The starting design was a 69-residue minibinder of four helices, modelled against the molybdopterin synthase catalytic subunit from Alphaproteobacteria. Every structure and binding effect described here was predicted by computation, not measured.

Target sequence: MDEMAHIRVQKAPFDVAQELAALQKKGADIGALVSFTGLVREFDNDRRITKLTLEHYPAMTERQLHAIAAEAETRFSLVHCQVIHRFGPLHPGDPIVLVITAARHRKAAFEGAEFLMDWLKTKAPFWKKEESSNGSQWVAAQESDDLAAQKWTAPTVKPNGH

Starting binder sequence: DLEGLTGYQKIEVHAKRNPEFLGNHEKLMSGEMTKEQFQAAMGKLIEKQPEFLAKLKEEVAEAEAERAQ

Computed backbone of the complex, before any changes:
């Protein structure tokens, strides 16, 4: 087959309707399209976020995205998929990520999209800086101590304590 | 050496020359770090080596300019 997953990692916004239309044109045997758009949230605990900046290493991130998209296509027998992830400066309400899966039937399209989004949520190697009305900070500078403490509270083993 | 590489290939070479970044990235991919832990580790890296982020941004800008030609 000459169809391939389309991976883009970019600062520029994307047009969901345009991307959906492009995949429809490719599909001789597409019976289902599923799309998911992730957005920047405005509120993080008691802080009101005014700006989010995402950074990554482009070639390394893109390699991982190509690999996971290829796996999704094989595992769920997708006809096509599209993954677009943004980086750089973003504001509340801005789209961050678009996943589109195309398959013969709806179950495969839904499962492929969920598989890709689970990977993006847990593995995509972006790091972030949050800015609020009180200033800016790299989230890791404040959250690293909290995350380290939470990590060390992992479940203990059996009562024999080794 | 960097000769003959695209702008994004150059970025990858420079990323691999930072052992702390490379280690963090590999731990994320293997599952040894969660994404939250990775983000914390990257924040510490940037705090210790602010030139890391500055160099990355410079190289990305150069790579984007090359693609626009």
């Amino acid at each position: 087959m000459d169809e391939m997953a389309h991976i883009r990692v970019q600062k520029a916004p994307f047009d969901v309707a345009q991307e959906l239309a492009a995949l429809q044109k490719k599909g001789a045997d597409i019976g289902a399209l599923v799309s998911f758009t992730g957005l920047v949230r405005e509120f993080d605990n008691d802080r009101r976020i005014t700006k989010l900046t995402l950074e990554h290493y482009p070639a390394m991130t893109e390699r991982q995205l190509h690999a996971i998209a290829a796996e999704a296509e094989t595992r769920f027998s997708l006809v096509h998929c599209q993954v677009i992830h943004r980086f750089g400066p973003l504001h509340p309400g801005d789209p961050i990520v678009l996943v589109i899966t195309a398959a013969r039937h709806r179950k495969a399209a839904f499962e492929g999209a969920e598989f890709l989004m689970d990977w993006l949520k847990t593995k995509a190697p972006f790091w972030k800086k949050e800015e609020s009305s009180n200033g800016s900070q790299w989230v890791a500078a404040q959250e690293s101590d909290d995350l380290a403490a939470q990590k060390w509270t992992a479940p203990t083993v059996k009562p024999n304590g080794h | 050496d960097l000769e003959g590489l695209t702008g994004y290939q150059k970025i990858e070479v420079h990323a691999k020359r930072n052992p702390e970044f490379l280690g963090n990235h590999e731990k994320l991919m293997s599952g040894e770090m969660t994404k939250e832990q990775f983000q914390a580790a990257m924040g510490k890296l940037i705090e210790k080596q602010p030139e890391f982020l500055a160099k990355l941004k410079e190289e990305v800008a150069e790579a984007e300019a090359e693609r626009a030609q």

All four helices met the target. Binder Ile11, Ala15, Phe21, Phe52 and Leu56 gathered around the target's loop residue Tyr57, while binder Phe21, Phe38, Met42, Ile46 and Leu56 covered its strand residue Trp127. Binder Leu28, Lys35 and Gln39 made hydrogen bonds along the target stretch from Leu120 to Phe126. Salt bridges joined binder Glu12 to target Arg63 and binder Lys57 to target Glu55.

Each trial applied one or more swaps to the best design so far, called the parent, and only an improvement was carried forward.

## Trial 1: Q37E

For the binder in complex with the target, Q37E was predicted to be affinity-neutral. Neither glutamine nor glutamate at this helix 3 position held a steady contact with the target, which probably explains why the added charge mattered little. The starting design remained the parent.

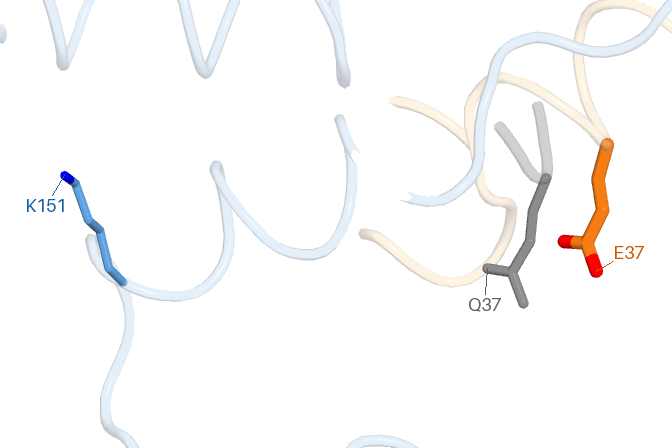
Q37E near target Lys151, with the old side chain in gray, the new one in orange and the target in blue. Throughout, dashed lines are the polar contacts of just the one model drawn; the text counts only contacts that most of the models share.

## Trial 2: M42S+K44T

Applied to the parent, M42S+K44T was predicted to disfavor binding. On binder helix 3, Met42 had rested on target Trp127, while Lys44 had no steady partner. The variant could not be placed reliably on the target. Trading methionine for a small, polar serine plausibly uncovered the tryptophan, although neither swap was tested alone.

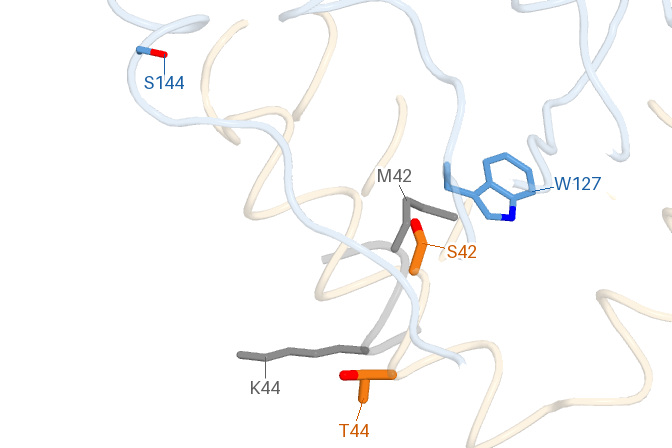
M42S+K44T, shown with target Trp127 and Ser144.

## Trial 3: K57N

In predicted affinity, K57N was a large improvement over the parent. On helix 4, the lysine's salt bridge to target Glu55 gave way to an asparagine that both hydrogen-bonded to that glutamate and packed against it. Elsewhere, binder Glu12 left target Arg63 to hydrogen-bond with target Tyr57, and binder Leu22 also reached that ring.

The shorter side chain may have let the binder settle differently, but the local contacts alone did not explain so large a gain. This variant became the parent.

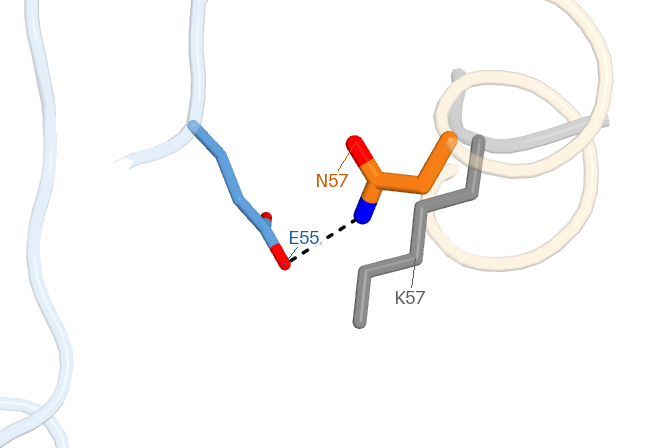
K57N, shown with target Glu55.

## Trial 4: H25L

H25L left the computed stability of the complex about unchanged. His25, on binder helix 2, had touched target Tyr57, Met60 and Trp127, and leucine kept the tyrosine and methionine contacts. Hydrogen bonds were both gained and lost elsewhere. Nonpolar packing seemed sufficient here, but the swap was not kept.

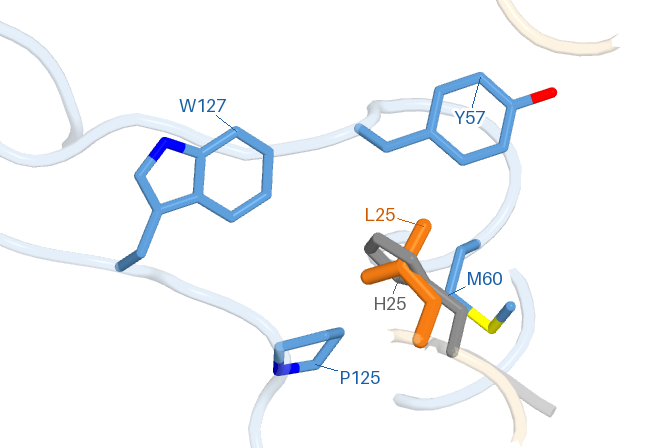
H25L among target Tyr57, Met60, Pro125 and Trp127.

## Trial 5: E12Y

Versus the parent, the E12Y variant was predicted to be a far weaker binder. Glu12, on binder helix 1, had hydrogen-bonded to target Tyr57 and lain against it. The new tyrosine lay instead on target Ala59, Met60 and Arg63, and binder Leu22 and His25 also lost their packing on Tyr57. The bulky ring probably disturbed this cluster more than its new contacts could repay.

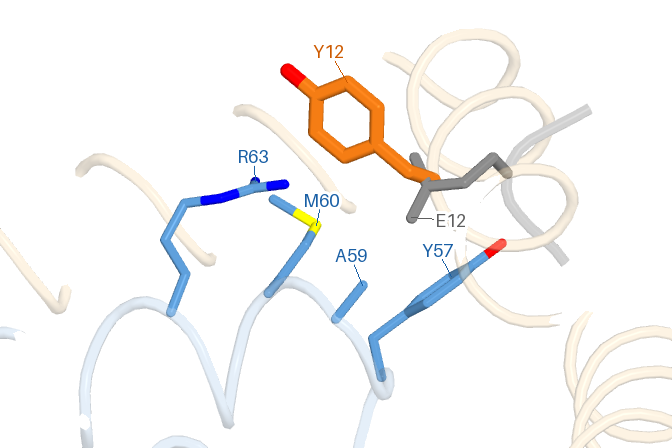
E12Y with target Tyr57, Ala59, Met60 and Arg63.

## Trial 6: Q39E

In the modelled complex, Q39E was a strongly affinity-reducing change. Gln39, on binder helix 3, had hydrogen-bonded to the backbone of target Phe126 and touched Ala140. Glutamate lay against target Trp127 and Lys128 without that bond. An amide can donate a hydrogen bond to a backbone carbonyl and a carboxylate cannot, a likely reason why such similar shapes fared so differently.

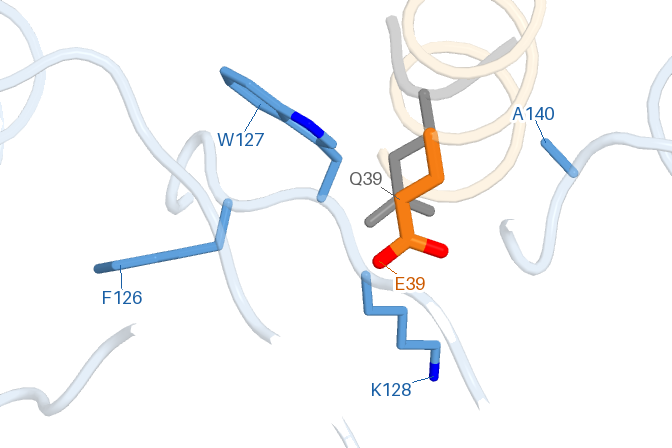
Q39E with target Phe126, Trp127, Lys128 and Ala140.

## Trial 7: L22W

Applied to the parent, L22W strongly disfavored predicted binding. Tryptophan on helix 2 still contacted target Tyr57, as leucine had, but binder Glu12 lost both its hydrogen bond and its packing there. Binder Glu64 also lost a bond to the backbone of target Lys11. The larger ring may have crowded the space around the tyrosine and shifted the binder.

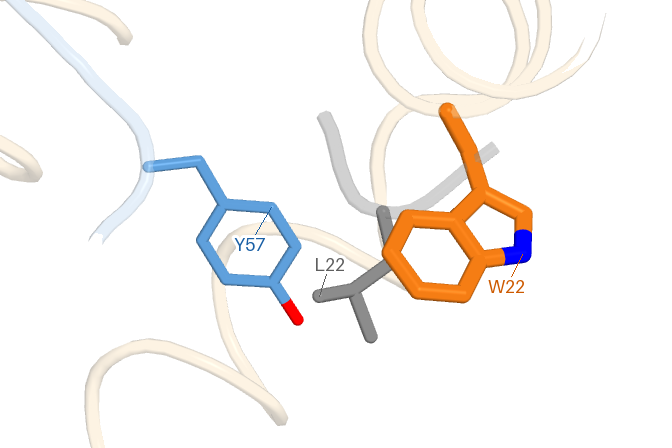
L22W beside target Tyr57.

## Trial 8: A15I+Q39W

The computed affinity of A15I+Q39W showed a steep decline from the parent. Ala15, on binder helix 1, had sat against target Tyr57, and binder Gln39 had bonded to the backbone of target Phe126. No trustworthy arrangement of the new complex emerged. Both swaps added bulk at the interface, and either could have spoiled the fit.

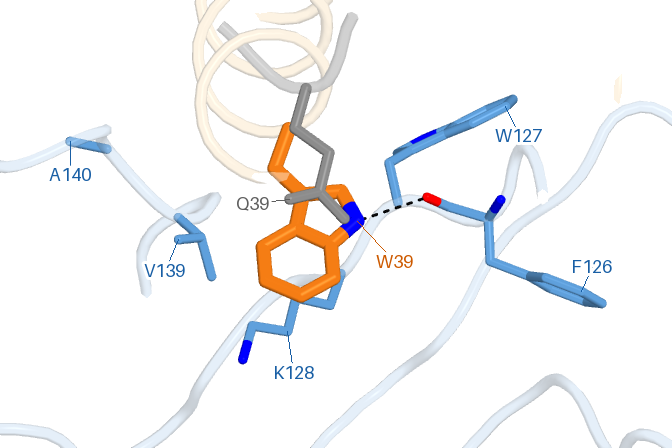
Q39W with target Phe126, Trp127, Lys128, Val139 and Ala140.

## Trial 9: M42Y

M42Y was predicted to destabilize the complex greatly. Tyrosine kept the methionine's contact with target Trp127, reached target Trp138 and hydrogen-bonded to target Glu55, while binder Leu53 lost its hold on Trp127. These contacts did not readily explain so large a loss. A flexible methionine may fit beside the tryptophan in a way that a rigid ring cannot.

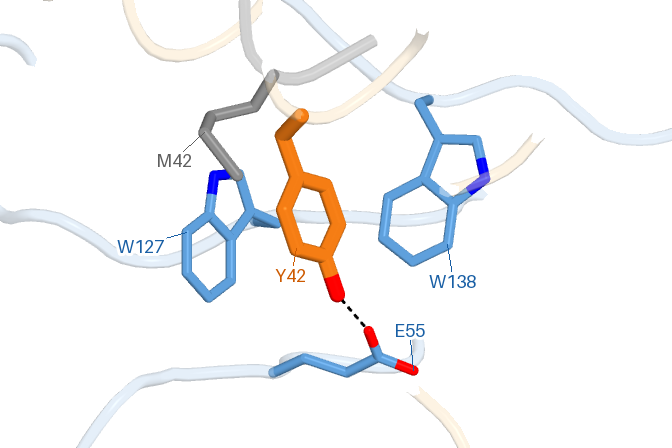
M42Y among target Glu55, Trp127 and Trp138.

## Trial 10: A40Y

Compared with the parent, the A40Y variant was expected to be the weaker binder. Neither residue at this helix 3 position touched the target steadily. Elsewhere, binder Leu28 gained contact with target Lys123, while binder His25 and Glu64 lost packing on target Trp127 and Lys11, respectively. The cost seemed indirect, and its cause was unclear.

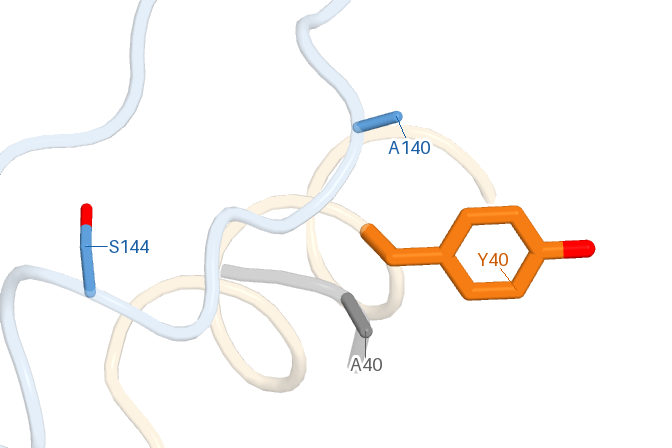
A40Y, shown with target Ala140 and Ser144.

## Trial 11: L53F

For the binder on its target, L53F was predicted to be an affinity-enhancing change. Both side chains reached from helix 4 to target Trp127, but phenylalanine's broad aromatic surface may have matched the indole better. Binder Tyr8 gained packing on target Glu62, and the backbone of binder Leu28 bonded to target Lys123. In exchange, binder Glu12 lost its bond to target Tyr57, and binder His25 left Trp127. This variant, carrying Asn57 and Phe53, became the parent.

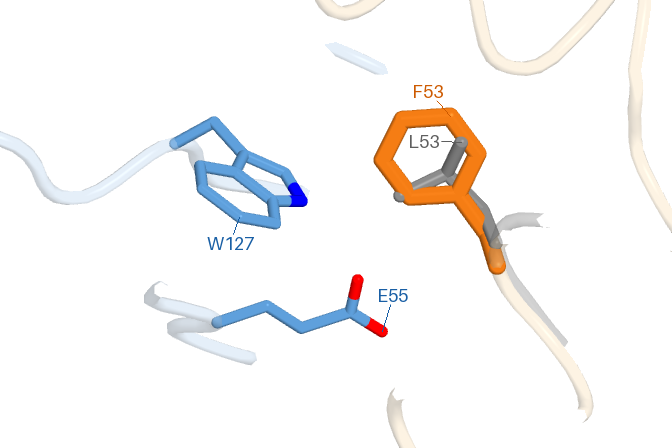
L53F with target Glu55 and Trp127.

## Trial 12: E12L+K35E

Introduced into the new parent, E12L+K35E was computed to disfavor binding heavily. Binder Glu12 had only grazed target Tyr57, whereas Lys35, on binder helix 3, had hydrogen-bonded to the backbone of target Leu120 and Ala124. The variant's position on the target was uncertain. Glutamate cannot replace lysine as a donor to backbone carbonyls, which made K35E the likelier cause, though it was not isolated.

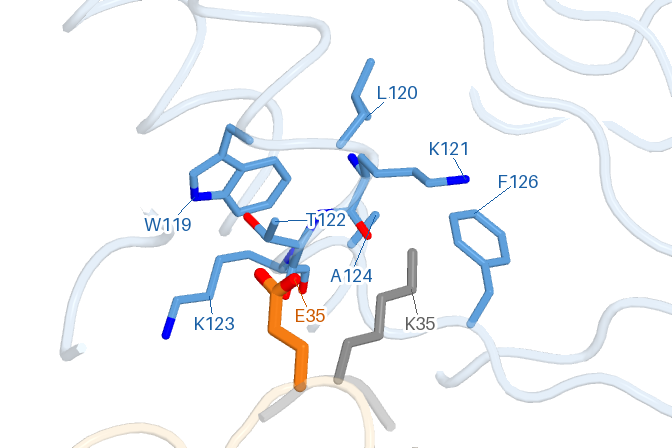
K35E, laid onto the parent's pose, with target Trp119 through Ala124 and Phe126.

## Trial 13: A15I+F38V

For A15I+F38V, predicted affinity fell far below the parent's. Binder Ala15 had touched target Tyr57, and Phe38, on binder helix 3, had covered target Pro125 and Trp127. The complex could not be modelled with confidence. Isoleucine may have crowded one site, or valine underfilled the other. Both variants containing A15I fared badly, but each had a second swap that could account for it.

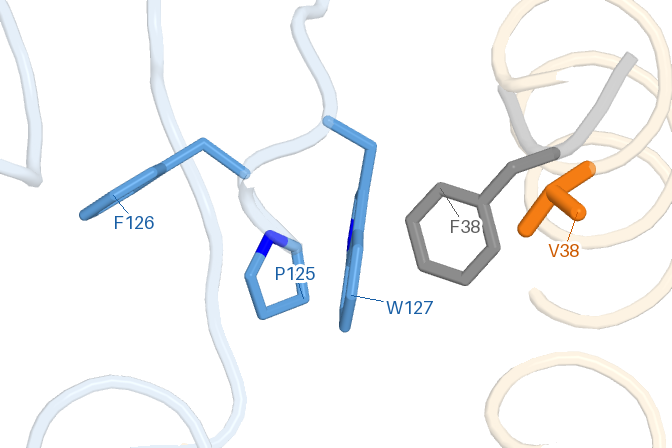
F38V with target Pro125, Phe126 and Trp127.

## Trial 14: Q39N+N57R

Q39N+N57R left the modelled complex about as stable as before. At binder position 39, asparagine gave up the backbone bond to target Phe126 but bonded to the backbone of target Lys128 and Val139. At binder position 57, arginine replaced the hydrogen bond to target Glu55 with a salt bridge and kept the packing. Each swap may have been harmless, or their effects may have cancelled. The parent was retained.

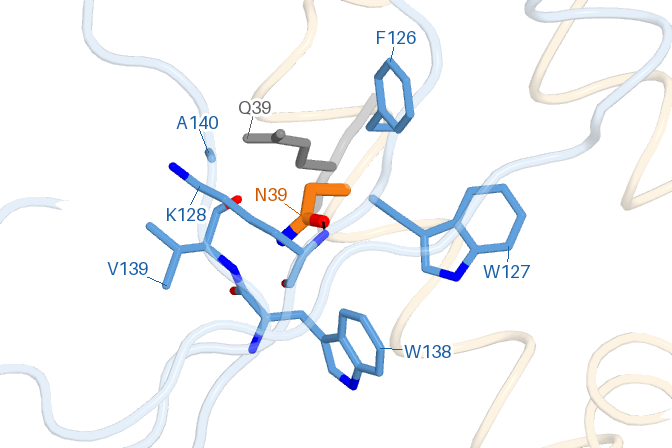
Q39N with target Phe126 through Lys128 and Trp138 through Ala140.

## Trial 15: K35R+Q39R

Versus the parent, K35R+Q39R gave the weaker predicted binder. Binder Arg35 kept the backbone bond to target Leu120 but exchanged Ala124 for Lys121 as its other partner. Binder Arg39 preserved the bond to target Phe126 while bringing a positive charge close to target Lys128. Charge repulsion, the altered bonding at position 35, or both could have been responsible.

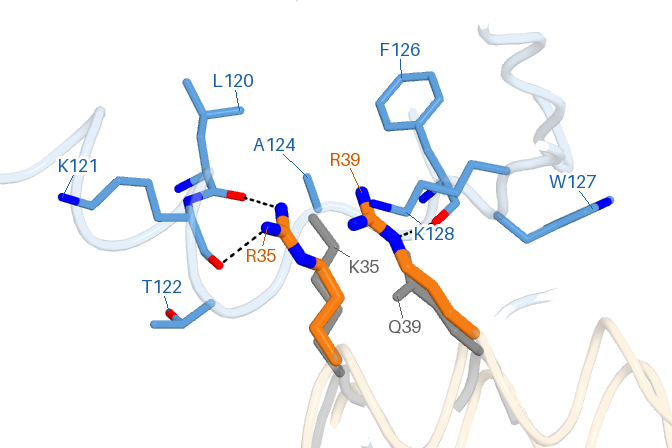
K35R+Q39R with target residues including Leu120, Lys121, Ala124, Phe126 and Lys128.

## Trial 16: A40I+R67Q

In the computed complex, A40I+R67Q was an affinity-neutral change. Binder Ala40 touched target Ala140 in this parent, and isoleucine did the same. Near the end of binder helix 4, glutamine lost the hydrogen bond that Arg67 had made to the backbone of target Val9. That bond seemed dispensable, unless isoleucine made up for it. Neither swap was carried forward.

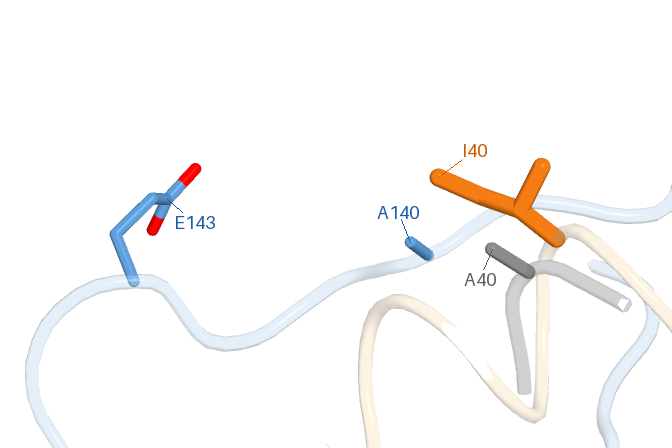
A40I, shown with target Ala140 and Glu143.

## Trial 17: L28S+Q39Y

Applied to the parent, L28S+Q39Y was predicted to disfavor binding sharply. Leu28, on binder helix 2, had rested on target Pro125 and bonded through its own backbone to target Lys123; serine held neither contact. Binder Tyr39 only brushed target Phe126 and Val139, without the glutamine's backbone bond. Both attachments probably loosened, though their shares of the loss could not be separated.

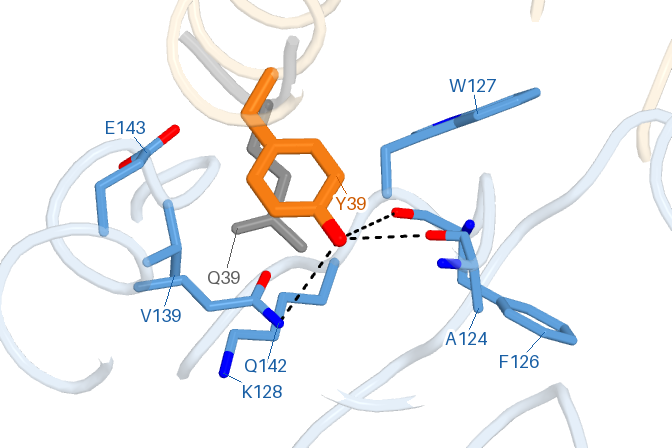
Q39Y with target residues including Phe126, Trp127, Lys128 and Val139.

## Trial 18: G43Y+E64H

The expected affinity of G43Y+E64H marked a decline from the parent. Gly43, on binder helix 3, had scarcely met the target, whereas tyrosine bonded to the backbone of target Lys128 and lay against it and Trp138. On binder helix 4, His64 kept the glutamate's contact with target Phe87 but lost its backbone bond to target Lys11. Binder Gln39 and Arg67 also lost contacts, so the tyrosine's gains may have been outweighed.

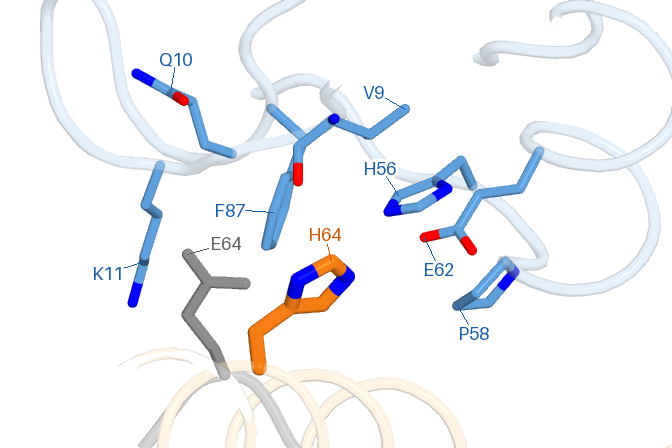
E64H with target residues including Val9, Lys11, Pro58 and Phe87.

## Trial 19: N57R+E59F

N57R+E59F was predicted to stabilize the complex with the target. Binder Arg57 packed against target Glu55, as asparagine had, and turned the hydrogen bond into a salt bridge. Position 59, also on helix 4, had no steady target contact before or after. Binder Tyr8 gained packing on target Ala59, and binder Glu12 recovered its bond to target Tyr57.

The salt bridge offered a plausible explanation, but N57R had brought no gain alongside Q39N, and an indirect contribution from E59F could not be excluded. Both swaps were kept.

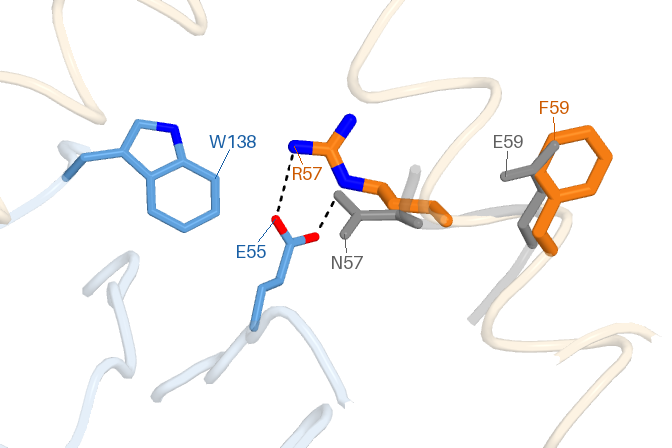
N57R+E59F, shown with target Glu55 and Trp138.

## What the predictions favored

The best design overall came from trial 19. It differed from the start by L53F+K57R+E59F, had a confidently modelled interface, and was predicted to bind far better.

Final binder sequence: DLEGLTGYQKIEVHAKRNPEFLGNHEKLMSGEMTKEQFQAAMGKLIEKQPEFFAKLREFVAEAEAERAQ

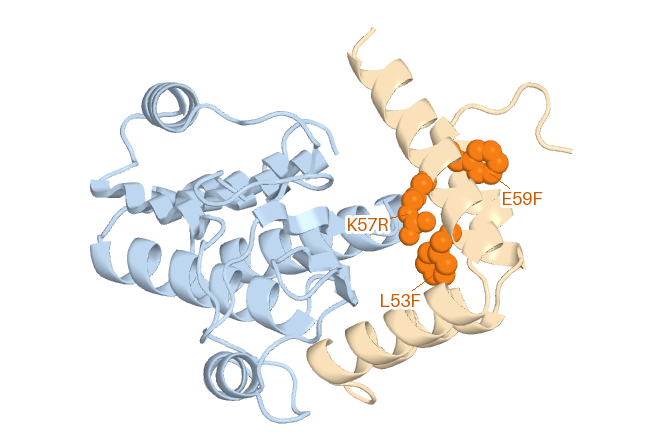
The whole final complex, with the target in pale blue, the binder in pale orange and the side chains of L53F+K57R+E59F as orange spheres.

The predictions favored a binder fitted closely around target Tyr57 and Trp127. The tyrosine was surrounded by binder Ile11, Glu12, Ala15, Phe21, Leu22 and His25, with leucine serving about equally well at position 25. The tryptophan was covered by hydrophobic binder residues Phe21, Phe38, Met42, Phe53 and Leu56, with phenylalanine preferred to leucine at 53.

Around this core, the favored designs offered hydrogen bonds to the target's backbone from a lysine at binder position 35 and a neutral amide at 39, while binder Leu28 lay on the target's Lys123 to Pro125 loop. Opposite target Glu55, they used a side chain at binder position 57 that combined polar bonding with packing: asparagine, or arginine in the company of Phe59.

The predictions argued against large aromatic rings at binder positions 12, 22, 40 and 42, and against a negative charge at 39. Paired swaps also cast doubt on enlarging Ala15, shrinking Leu28, Phe38 or Met42, reversing the charge of Lys35, and putting arginine or an aromatic ring at 39. Added contacts were no guarantee of better predicted binding, and the favored designs kept both the aromatic packing and the backbone hydrogen bonds in place.